Biochemist: The target is a CRISPR-associated protein with this sequence: MERKALLLFSHQLTENQEKELVENFKVKKIISLSSELQKMWSNVSIKENYKENLEKIKKYIEENFNENDVMLVQGNWGYTYNIVKWSIEKKLVPVYSYTERNVEEIKDGENVKKISYFKHVKFIEYE

The starting minibinder is: QSLVESYAEQFHQLLVEALAKLGREGKLTEANARKAYEEADRRNEKNPRRRYERQGDSEEEVDRYARELEAEPGYRAPADELLREVLEMIAQ

Structure prediction before any mutation:
């Protein structure tokens, strides 16, 4: 059975992240949420169907993914915790992007501009 | 964090890396900085299309969603600011 990865993720997947999923995790197919489900994942509100929307996301996962499939899970803290805990019980493989602060220097002669940003290092499995 | 913010962040990071490389190579000129901006923009614009294609949207829907994201004022703002600052540094 083909290993899939589901993106429960509000950032765009970089070329390096895609390569890591394919090469290191042996993922054959990377799947984004539909526009509707992506809005539920990215725009969580306690005022608007909070629990119902989480259950819709779980139902989608149950219907379309199998044991050993990978999920990249980063979002609202409550949704993330719930999905990670639930997915481990279902023997799915939830992961997150581990990042480190990266500093680049843009040099022009003696002039230097330093830029700091967080850069993806690797995917790590939730425990 | 919204998708627009995510694409803006990615664009900024691509540009930072490209400009830093030009600086290390002693090639950081106005012309090369602007070319790096255009290339980073081009690479970043492909990612909205890739995302919507993965969702199973039609080609027309993919085009529309990508154009809407690219038209948002925040989509390019961090990279625009960086380019402006670097061009000012070069001009000194």
């Amino acid at each position: 059975m083909e290993r899939k990865a589901l993106l429960l993720f509000s950032h765009q997947l970089t070329e390096n992240q895609e390569k890591e999923l394919v090469e290191n995790f042996k993922v054959k197919k990377i799947i984004s949420l539909s526009s509707e489900l992506q809005k539920m994942w990215s725009n969580v509100s306690i005022k608007e169907n909070y629990k119902e929307n989480l259950e819709k996301i779980k139902k989608y996962i149950e219907e379309n993914f199998n044991e050993n499939d990978v999920m990249l899970v980063q979002g609202n803290w409550g949704y993330t915790y719930n999905i990670v805990k639930w997915s481990i019980e279902k023997k799915l493989v939830p992961v997150y992007s581990y990042t480190e602060r990266n500093v680049e220097e843009i040099k022009d002669g003696e002039n230097v501009k330093k830029i700091s940003y967080f850069k993806h290092v690797k995917f790590i499995e939730y425990e | 964090q919204s998708l627009v913010e995510s694409y803006a962040e990615q664009f900024h990071q691509l540009l930072v890396e490209a400009l830093a490389k030009l600086g290390r190579e002693g090639k950081l000129t106005e012309a090369n900085a602007r070319k790096a901006y255009e290339e980073a923009d081009r690479r970043n614009e492909k990612n909205p299309r890739r995302r919507y294609e993965r969702q199973g949207d039609s080609e027309e829907e993919v085009d529309r969603y990508a154009r809407e994201l690219e038209a948002e004022p925040g989509y390019r703002a961090p990279a625009d600011e960086l380019l402006r600052e670097v061009l000012e540094m070069i001009a000194q």

Structural biologist: Every structure and binding outcome we discuss is computed, not measured.

Biochemist: Does R54→Y, in the binder's helix 2, weaken or strengthen its grip?

Structural biologist: Neither, the predicted grip is essentially unchanged. The arginine only grazes target S32, while the tyrosine rests against target S32 and S34. Binder Y65 and L82 also pick up contacts, but the extra packing brings no clear benefit, so we keep the starting design.

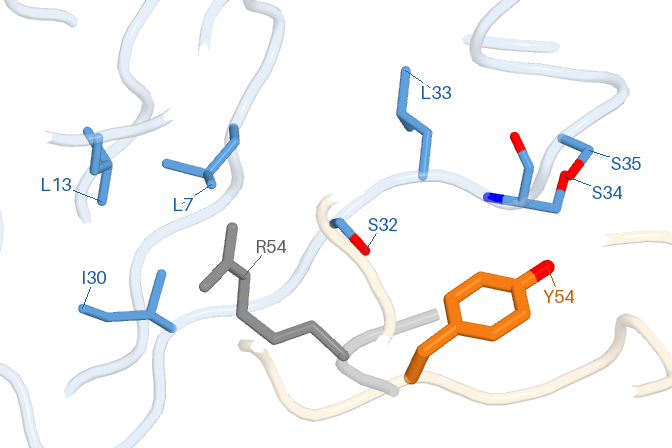
R54→Y near target S32 and S34, with the old side chain in gray, the new one in orange and target residues in blue. Only one of the repeated predictions is pictured each time, with dashes for its possible hydrogen bonds; some don't hold up in repeat predictions, and the text doesn't count them.

Biochemist: How would you rate L19→Y in helix 1: helps, hurts or neutral?

Structural biologist: Neutral, by prediction. Leucine and tyrosine both lie against target I106, which suggests that either can supply the nonpolar surface an isoleucine suits. The starting design stays.

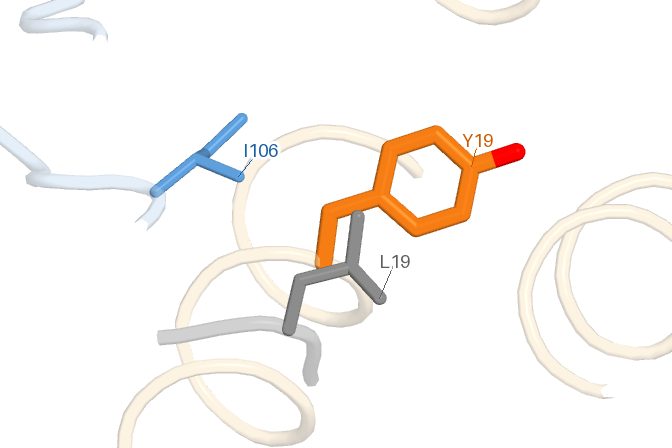
L19→Y beside target I106.

Biochemist: What do S6→D, N47→M and R54→Y together do to binding?

Structural biologist: Improvement, as modelled. In helix 1, S6 sits against target S10 and H11, whereas aspartate hydrogen-bonds to H11 and the backbone of target Q12. In helix 2, N47 has no steady partner, while methionine brushes target Q12, L13 and T14. Y54 only skims target I31 and S32, and binder R50 gains a salt bridge to target E18.

Aspartate is a good hydrogen-bond acceptor, which may explain the gain, but only R54→Y has appeared alone, and it is neutral. All three substitutions carry forward.

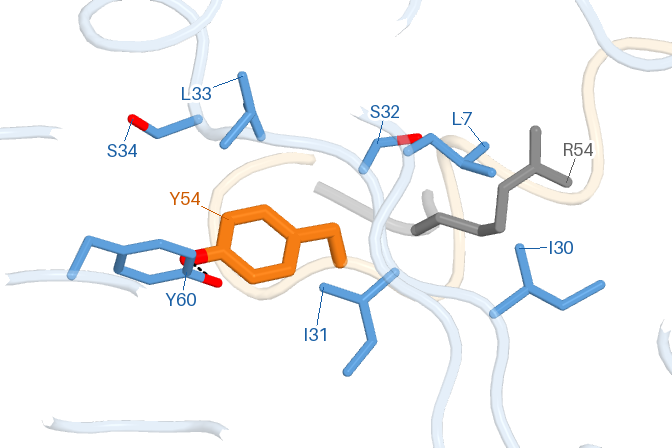
R54→Y with target I31, S32 and their neighbors.

Biochemist: With Y7→T, E17→D and I90→M, is binding tighter than in the best design so far?

Structural biologist: No, it is predicted to be less tight. Threonine loses the tyrosine's contact with target Q12. Binder E17 hydrogen-bonds to target Y117 and pairs with target K119; the shorter aspartate keeps the hydrogen bond, loses the salt bridge and sits near the like charge of target E104. M90 meets target D108 more fully than isoleucine does, but the losses seem to outweigh that. None is kept.

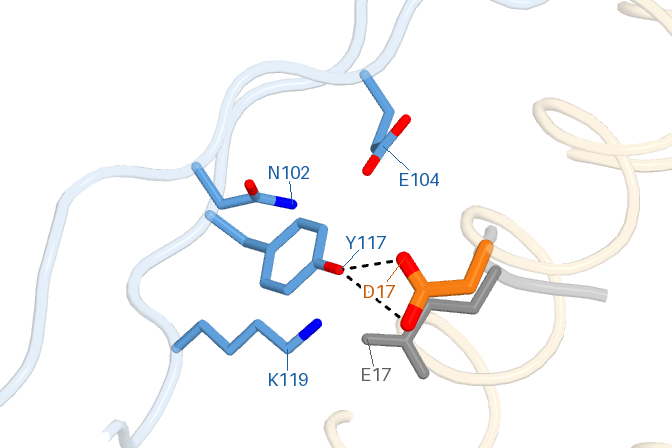
E17→D among target E104, Y117 and K119.

Biochemist: Does R51→L in helix 2 loosen or tighten the hold?

Structural biologist: It loosens the modelled hold and is dropped. Arginine lightly touches target Q12 and S32, while leucine lies against target E18. Target T14 also trades binder Q10 for M47. A plausible cost is placing a nonpolar side chain against a carboxylate, to which it can offer no hydrogen bond.

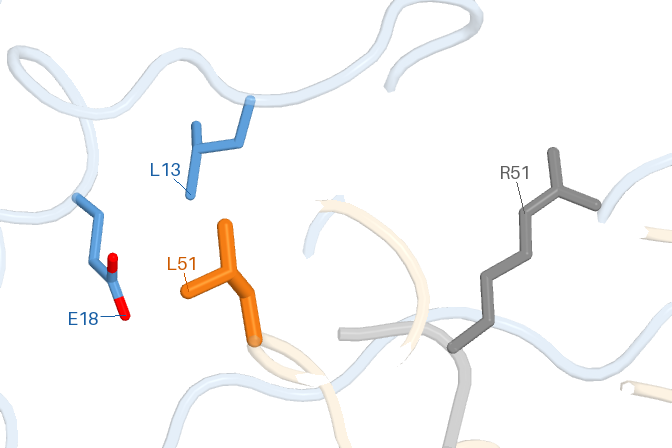
R51→L near target L13 and E18, with the old binder laid onto the new pose.

Biochemist: Do L3→I, R50→Q and R51→S help, hurt or make no difference?

Structural biologist: They hurt predicted binding. Binder position 3 loses its faint contact with target Q12, and Q50 only grazes target E18, where arginine makes a salt bridge. S51 does gain a hydrogen bond to target Q12. The lost charge pair is a reasonable suspect, though this round doesn't isolate it. We keep none of them.

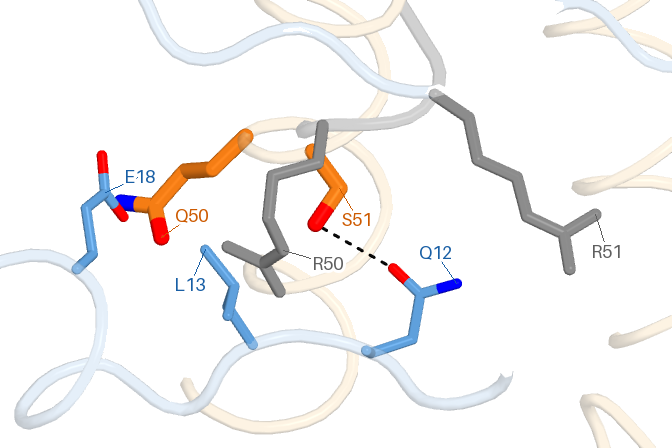
R50→Q and R51→S near target Q12, L13 and E18, with the old binder laid onto the new pose.

Biochemist: Give me a verdict on V16→K, V86→I and M89→H.

Structural biologist: Decline, and a large one in the prediction. The variant has no reliable placement on the target and is discarded. In the best design so far, V16 in helix 1 touches target E104 and I115, while V86 and M89 in helix 4 both cover target I106. Lysine and histidine may be too polar for these isoleucines, but I have no new contacts to judge by.

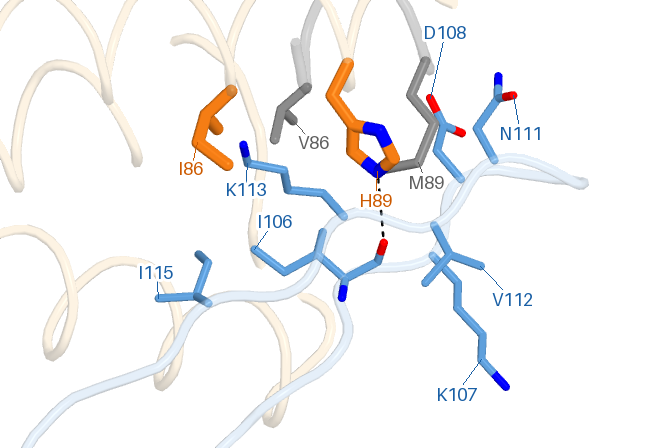
M89→H and V86→I with target I106, D108 and N111.

Biochemist: Does a variant with D6→L, M47→W and M89→Q bind more tightly?

Structural biologist: No, it is expected to bind far less tightly. Leucine touches target S10 and H11 but cannot make the aspartate's hydrogen bonds. Glutamine gives up the methionine's packing against target I106 and N111, leaving only glancing contacts. W47 settles onto target Q12 and T14, apparently without making up for those losses. All three are set aside.

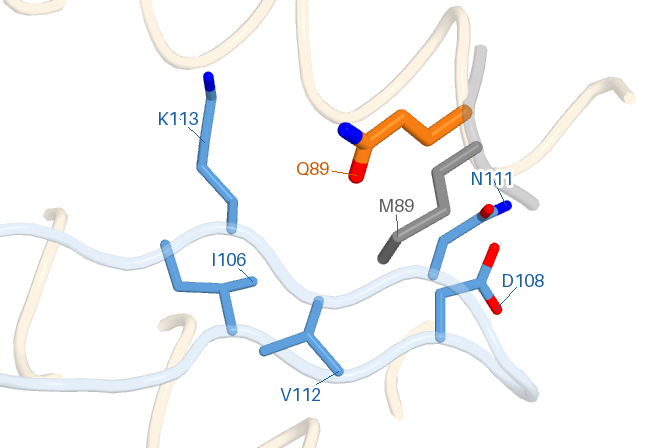
M89→Q near target I106, D108, N111 and K113.

Biochemist: Is the grip stronger or weaker with R24→Y, L82→I and V86→Y?

Structural biologist: Far weaker, as computed, with no trustworthy bound arrangement, so they aren't kept. Beforehand, R24 in helix 1 forms a salt bridge with target E104, L82 lies on target K113 and I115, and V86 meets target I106. Removing the charge pair or crowding helix 4 with a ring could each be responsible.

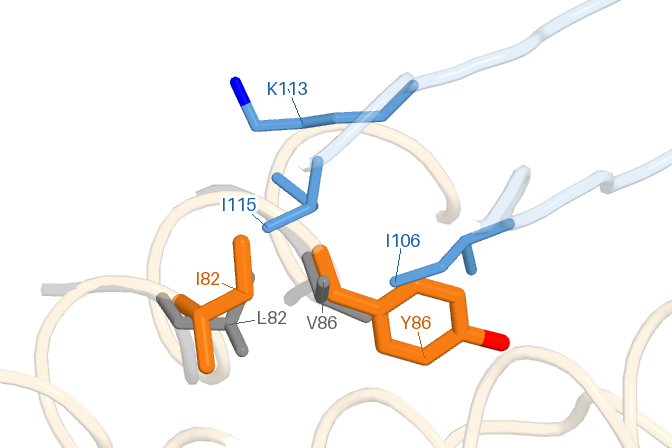
L82→I and V86→Y with target I106, K113 and I115.

Biochemist: How do you rate M47→L, Y54→F and M89→V?

Structural biologist: They hurt badly in the model. L47 only brushes target E15, and F54 moves from the edge of target I31 and S32 onto E18 and I30. Valine at 89 still touches target N111 but no longer I106, perhaps because it lacks methionine's reach. The blame can't be divided, and none carries forward.

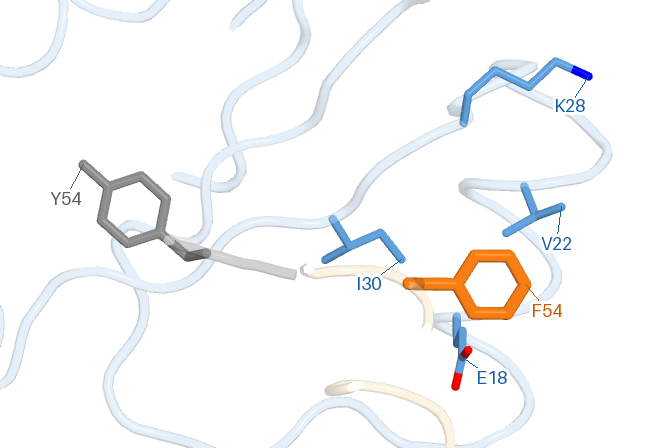
Y54→F near target E18 and I30, with the old binder laid onto the new pose.

Biochemist: What is the consequence, briefly, of R51→S, Y54→V and E85→W?

Structural biologist: A steep predicted decline, with the binder in a different pose. Binder positions 51 and 54 leave the area around target S32, with S51 now near target Y117 and V54 making a backbone hydrogen bond to target K114. Position 85 exchanges its salt bridge to target K113 for packing against target W77. These contacts reflect the relocation and say little about fit at the original site. The variant is dropped.

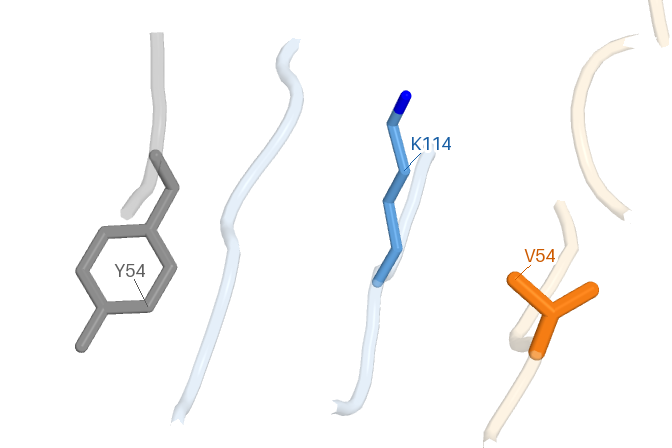
Y54→V beside target K114, with the old binder laid onto the new pose.

Biochemist: Does E85→R alone bind more tightly than the best design so far?

Structural biologist: No, far less tightly by prediction, and no convincing pose emerges. E85 in helix 4 both leans on target K113 and forms a salt bridge with it. Arginine would put a positive charge beside that lysine, probably turning attraction into repulsion. As a lone substitution, it points directly to the importance of this position. Glutamate stays.

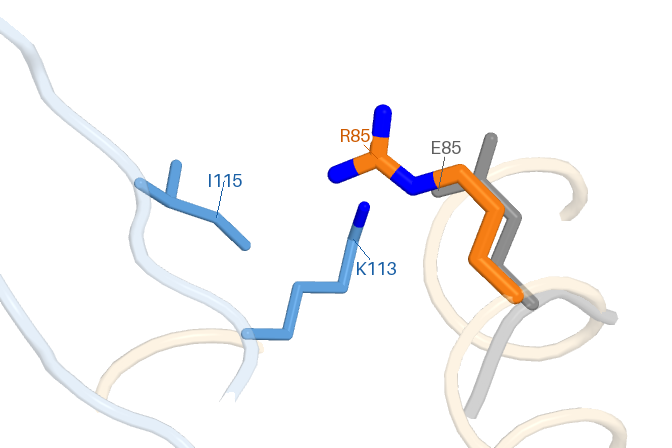
E85→R near target K113 and I115, with the variant laid onto the earlier design's pose.

Biochemist: Do Y7→D, Q13→E and M89→E weaken or strengthen the grip?

Structural biologist: They greatly weaken the expected grip, and the binder can't be placed with confidence. Y7 normally rests on target Q12, Q13 on target Y117, and M89 on target I106 and N111. Carboxylates are costly to pull out of water, so three at packing positions may be too much. None is retained.

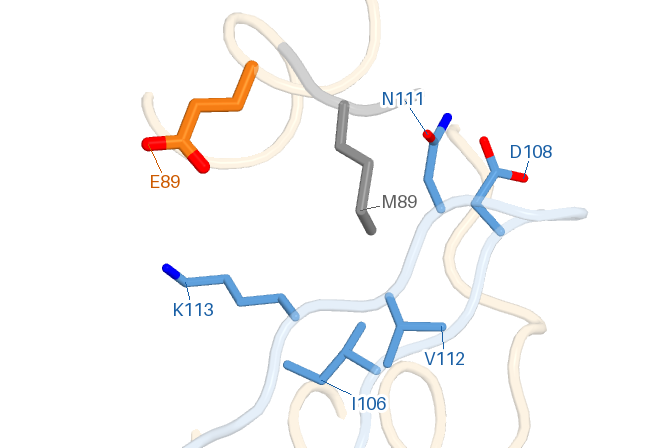
M89→E near target I106, D108 and N111, with the variant laid onto the earlier design's pose.

Biochemist: Is L28→W, in a binder loop, helpful, harmful or neutral?

Structural biologist: Very harmful, as modelled. Leucine just skirts target I106, K107 and D108, while tryptophan presses against I106 and D108 and hydrogen-bonds to the latter. However, binder E85 loses its packing with target K113, and V86 with target I106. The bulky ring seems to win its own contacts at the expense of helix 4, so leucine stays.

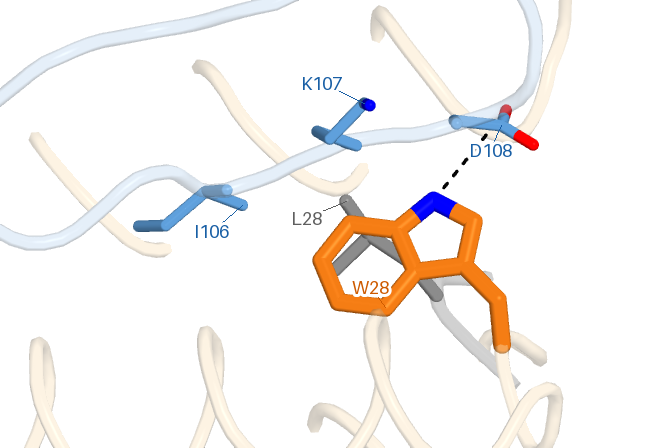
L28→W beside target I106, K107 and D108.

Biochemist: A verdict on L3→A, N32→A and R51→N?

Structural biologist: Improvement, according to the prediction. Where arginine makes only glancing contacts, N51 nestles against target L13 and hydrogen-bonds to its backbone. A3 meets target Q12 more fully than leucine does, and binder position 32 has no steady contact either way. Binder Q10 adds a hydrogen bond to the backbone of target E15, and M47 settles onto target T14 and E18.

A short amide may suit this target loop's backbone, though its share of the gain isn't isolated. All three join the best design so far.

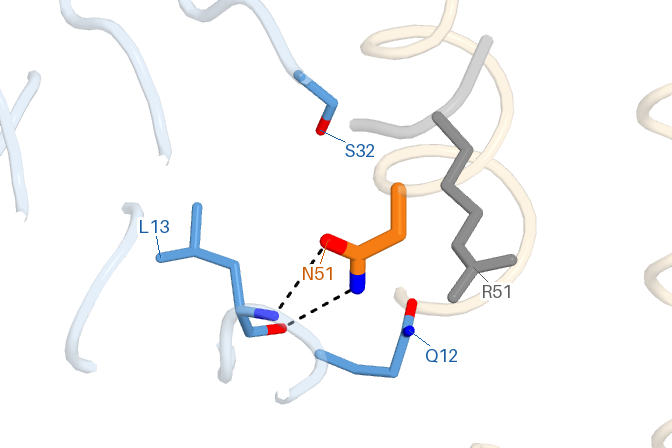
R51→N with target Q12, L13 and S32.

Biochemist: Does adding P48→I in helix 2 give tighter binding?

Structural biologist: Yes, tighter in the model, and it is kept. Neither residue has a steady target contact, so direct interactions don't explain it. Elsewhere, binder E17 gains packing with target Y117, and Y54 with target L13. Q10 moves its hydrogen bond from the backbone of target E15 to that of Q12, while A3 and D6 each lose an interaction with Q12. Proline constrains a helix's backbone, so replacing it may change how helix 2 sits.

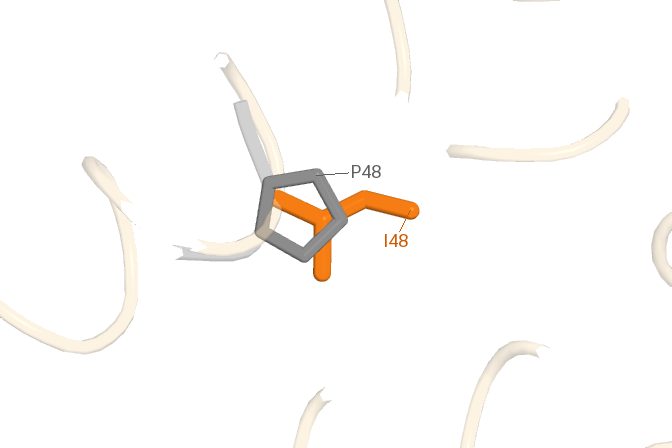
P48→I, with no target residue close enough to be drawn.

Biochemist: Do Y7→H, K21→R and K35→A strengthen or weaken the hold?

Structural biologist: Neither, the computed hold is about the same. Histidine lies against target Q12 and hydrogen-bonds to it just as tyrosine does, suggesting that either polar ring serves. Binder positions 21 and 35 have no lasting target contact before or after. The best design so far stands.

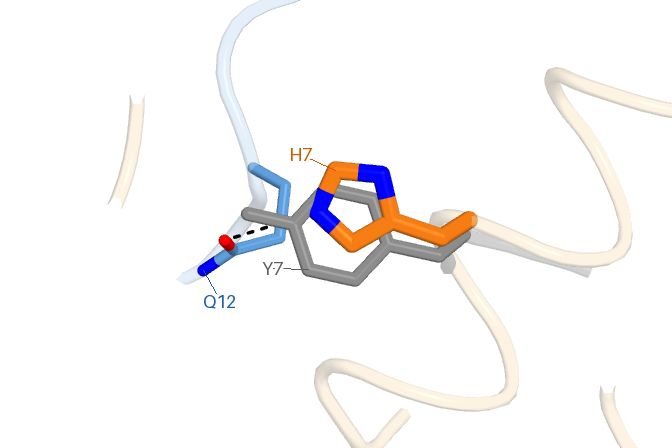
Y7→H beside target Q12.

Biochemist: And your rating for V4→T, Y7→H and G23→S?

Structural biologist: Neutral, by prediction. H7 again preserves the contacts with target Q12, and binder position 4 stays off the interface. G23 only grazes target K107, whereas serine hydrogen-bonds to its backbone and touches target I106. Those additions bring no clear gain, so none is adopted.

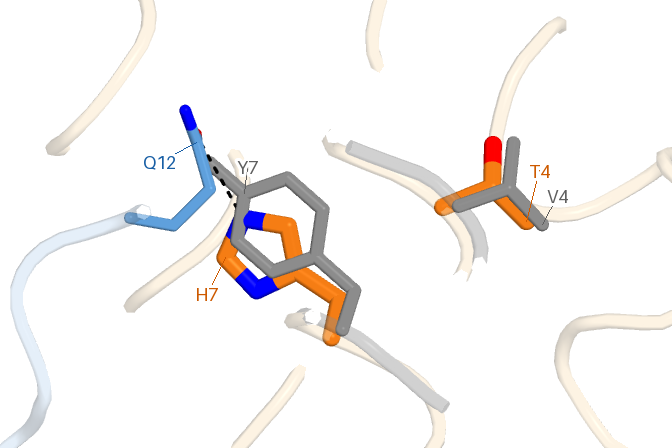
Y7→H and V4→T with target Q12.

Biochemist: Which design is best overall?

Structural biologist: The one carrying L3→A, S6→D, N32→A, N47→M, P48→I, R51→N and R54→Y. It is predicted to bind far better than the start, with a confidently modelled interface.

Its sequence is: QSAVEDYAEQFHQLLVEALAKLGREGKLTEAAARKAYEEADRRNEKMIRRNYEYQGDSEEEVDRYARELEAEPGYRAPADELLREVLEMIAQ

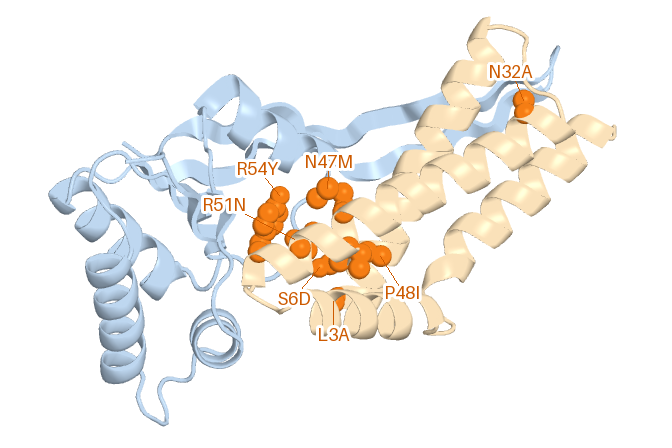
The whole final complex, with the target in pale blue, the binder in pale orange and the side chains that differ from the start as orange spheres.

Biochemist: What does this target want from a binder?

Structural biologist: The predictions favor engaging two patches. On the target's strands, I106 and I115 suit nonpolar side chains, supplied by binder V16, L19, V86 and the long M89, with L82 alongside on target K113. Complementary charges surround them: binder R24 with target E104, E17 with target K119, and E85 with target K113, the pair best supported by a single substitution. Binder Q13 and E17 also cover target Y117.

Along target H11 to E18, the predictions favor hydrogen-bonding groups: binder D6, a polar ring at 7, and the amides of Q10 and N51 facing the target's backbone. Binder R43 and R50 pair with target E15 and E18, while M47 and Y54 add packing. Away from direct contact, isoleucine is preferred to proline at binder position 48.

They disfavor a reversed charge at binder position 85, tryptophan at 28 and leucine at 51. Less certainly, since those substitutions come in groups, they disfavor shorter or more polar residues at 89 and the removal of the other salt bridges. An added contact seems to be worth little if it displaces the ones already holding the interface together.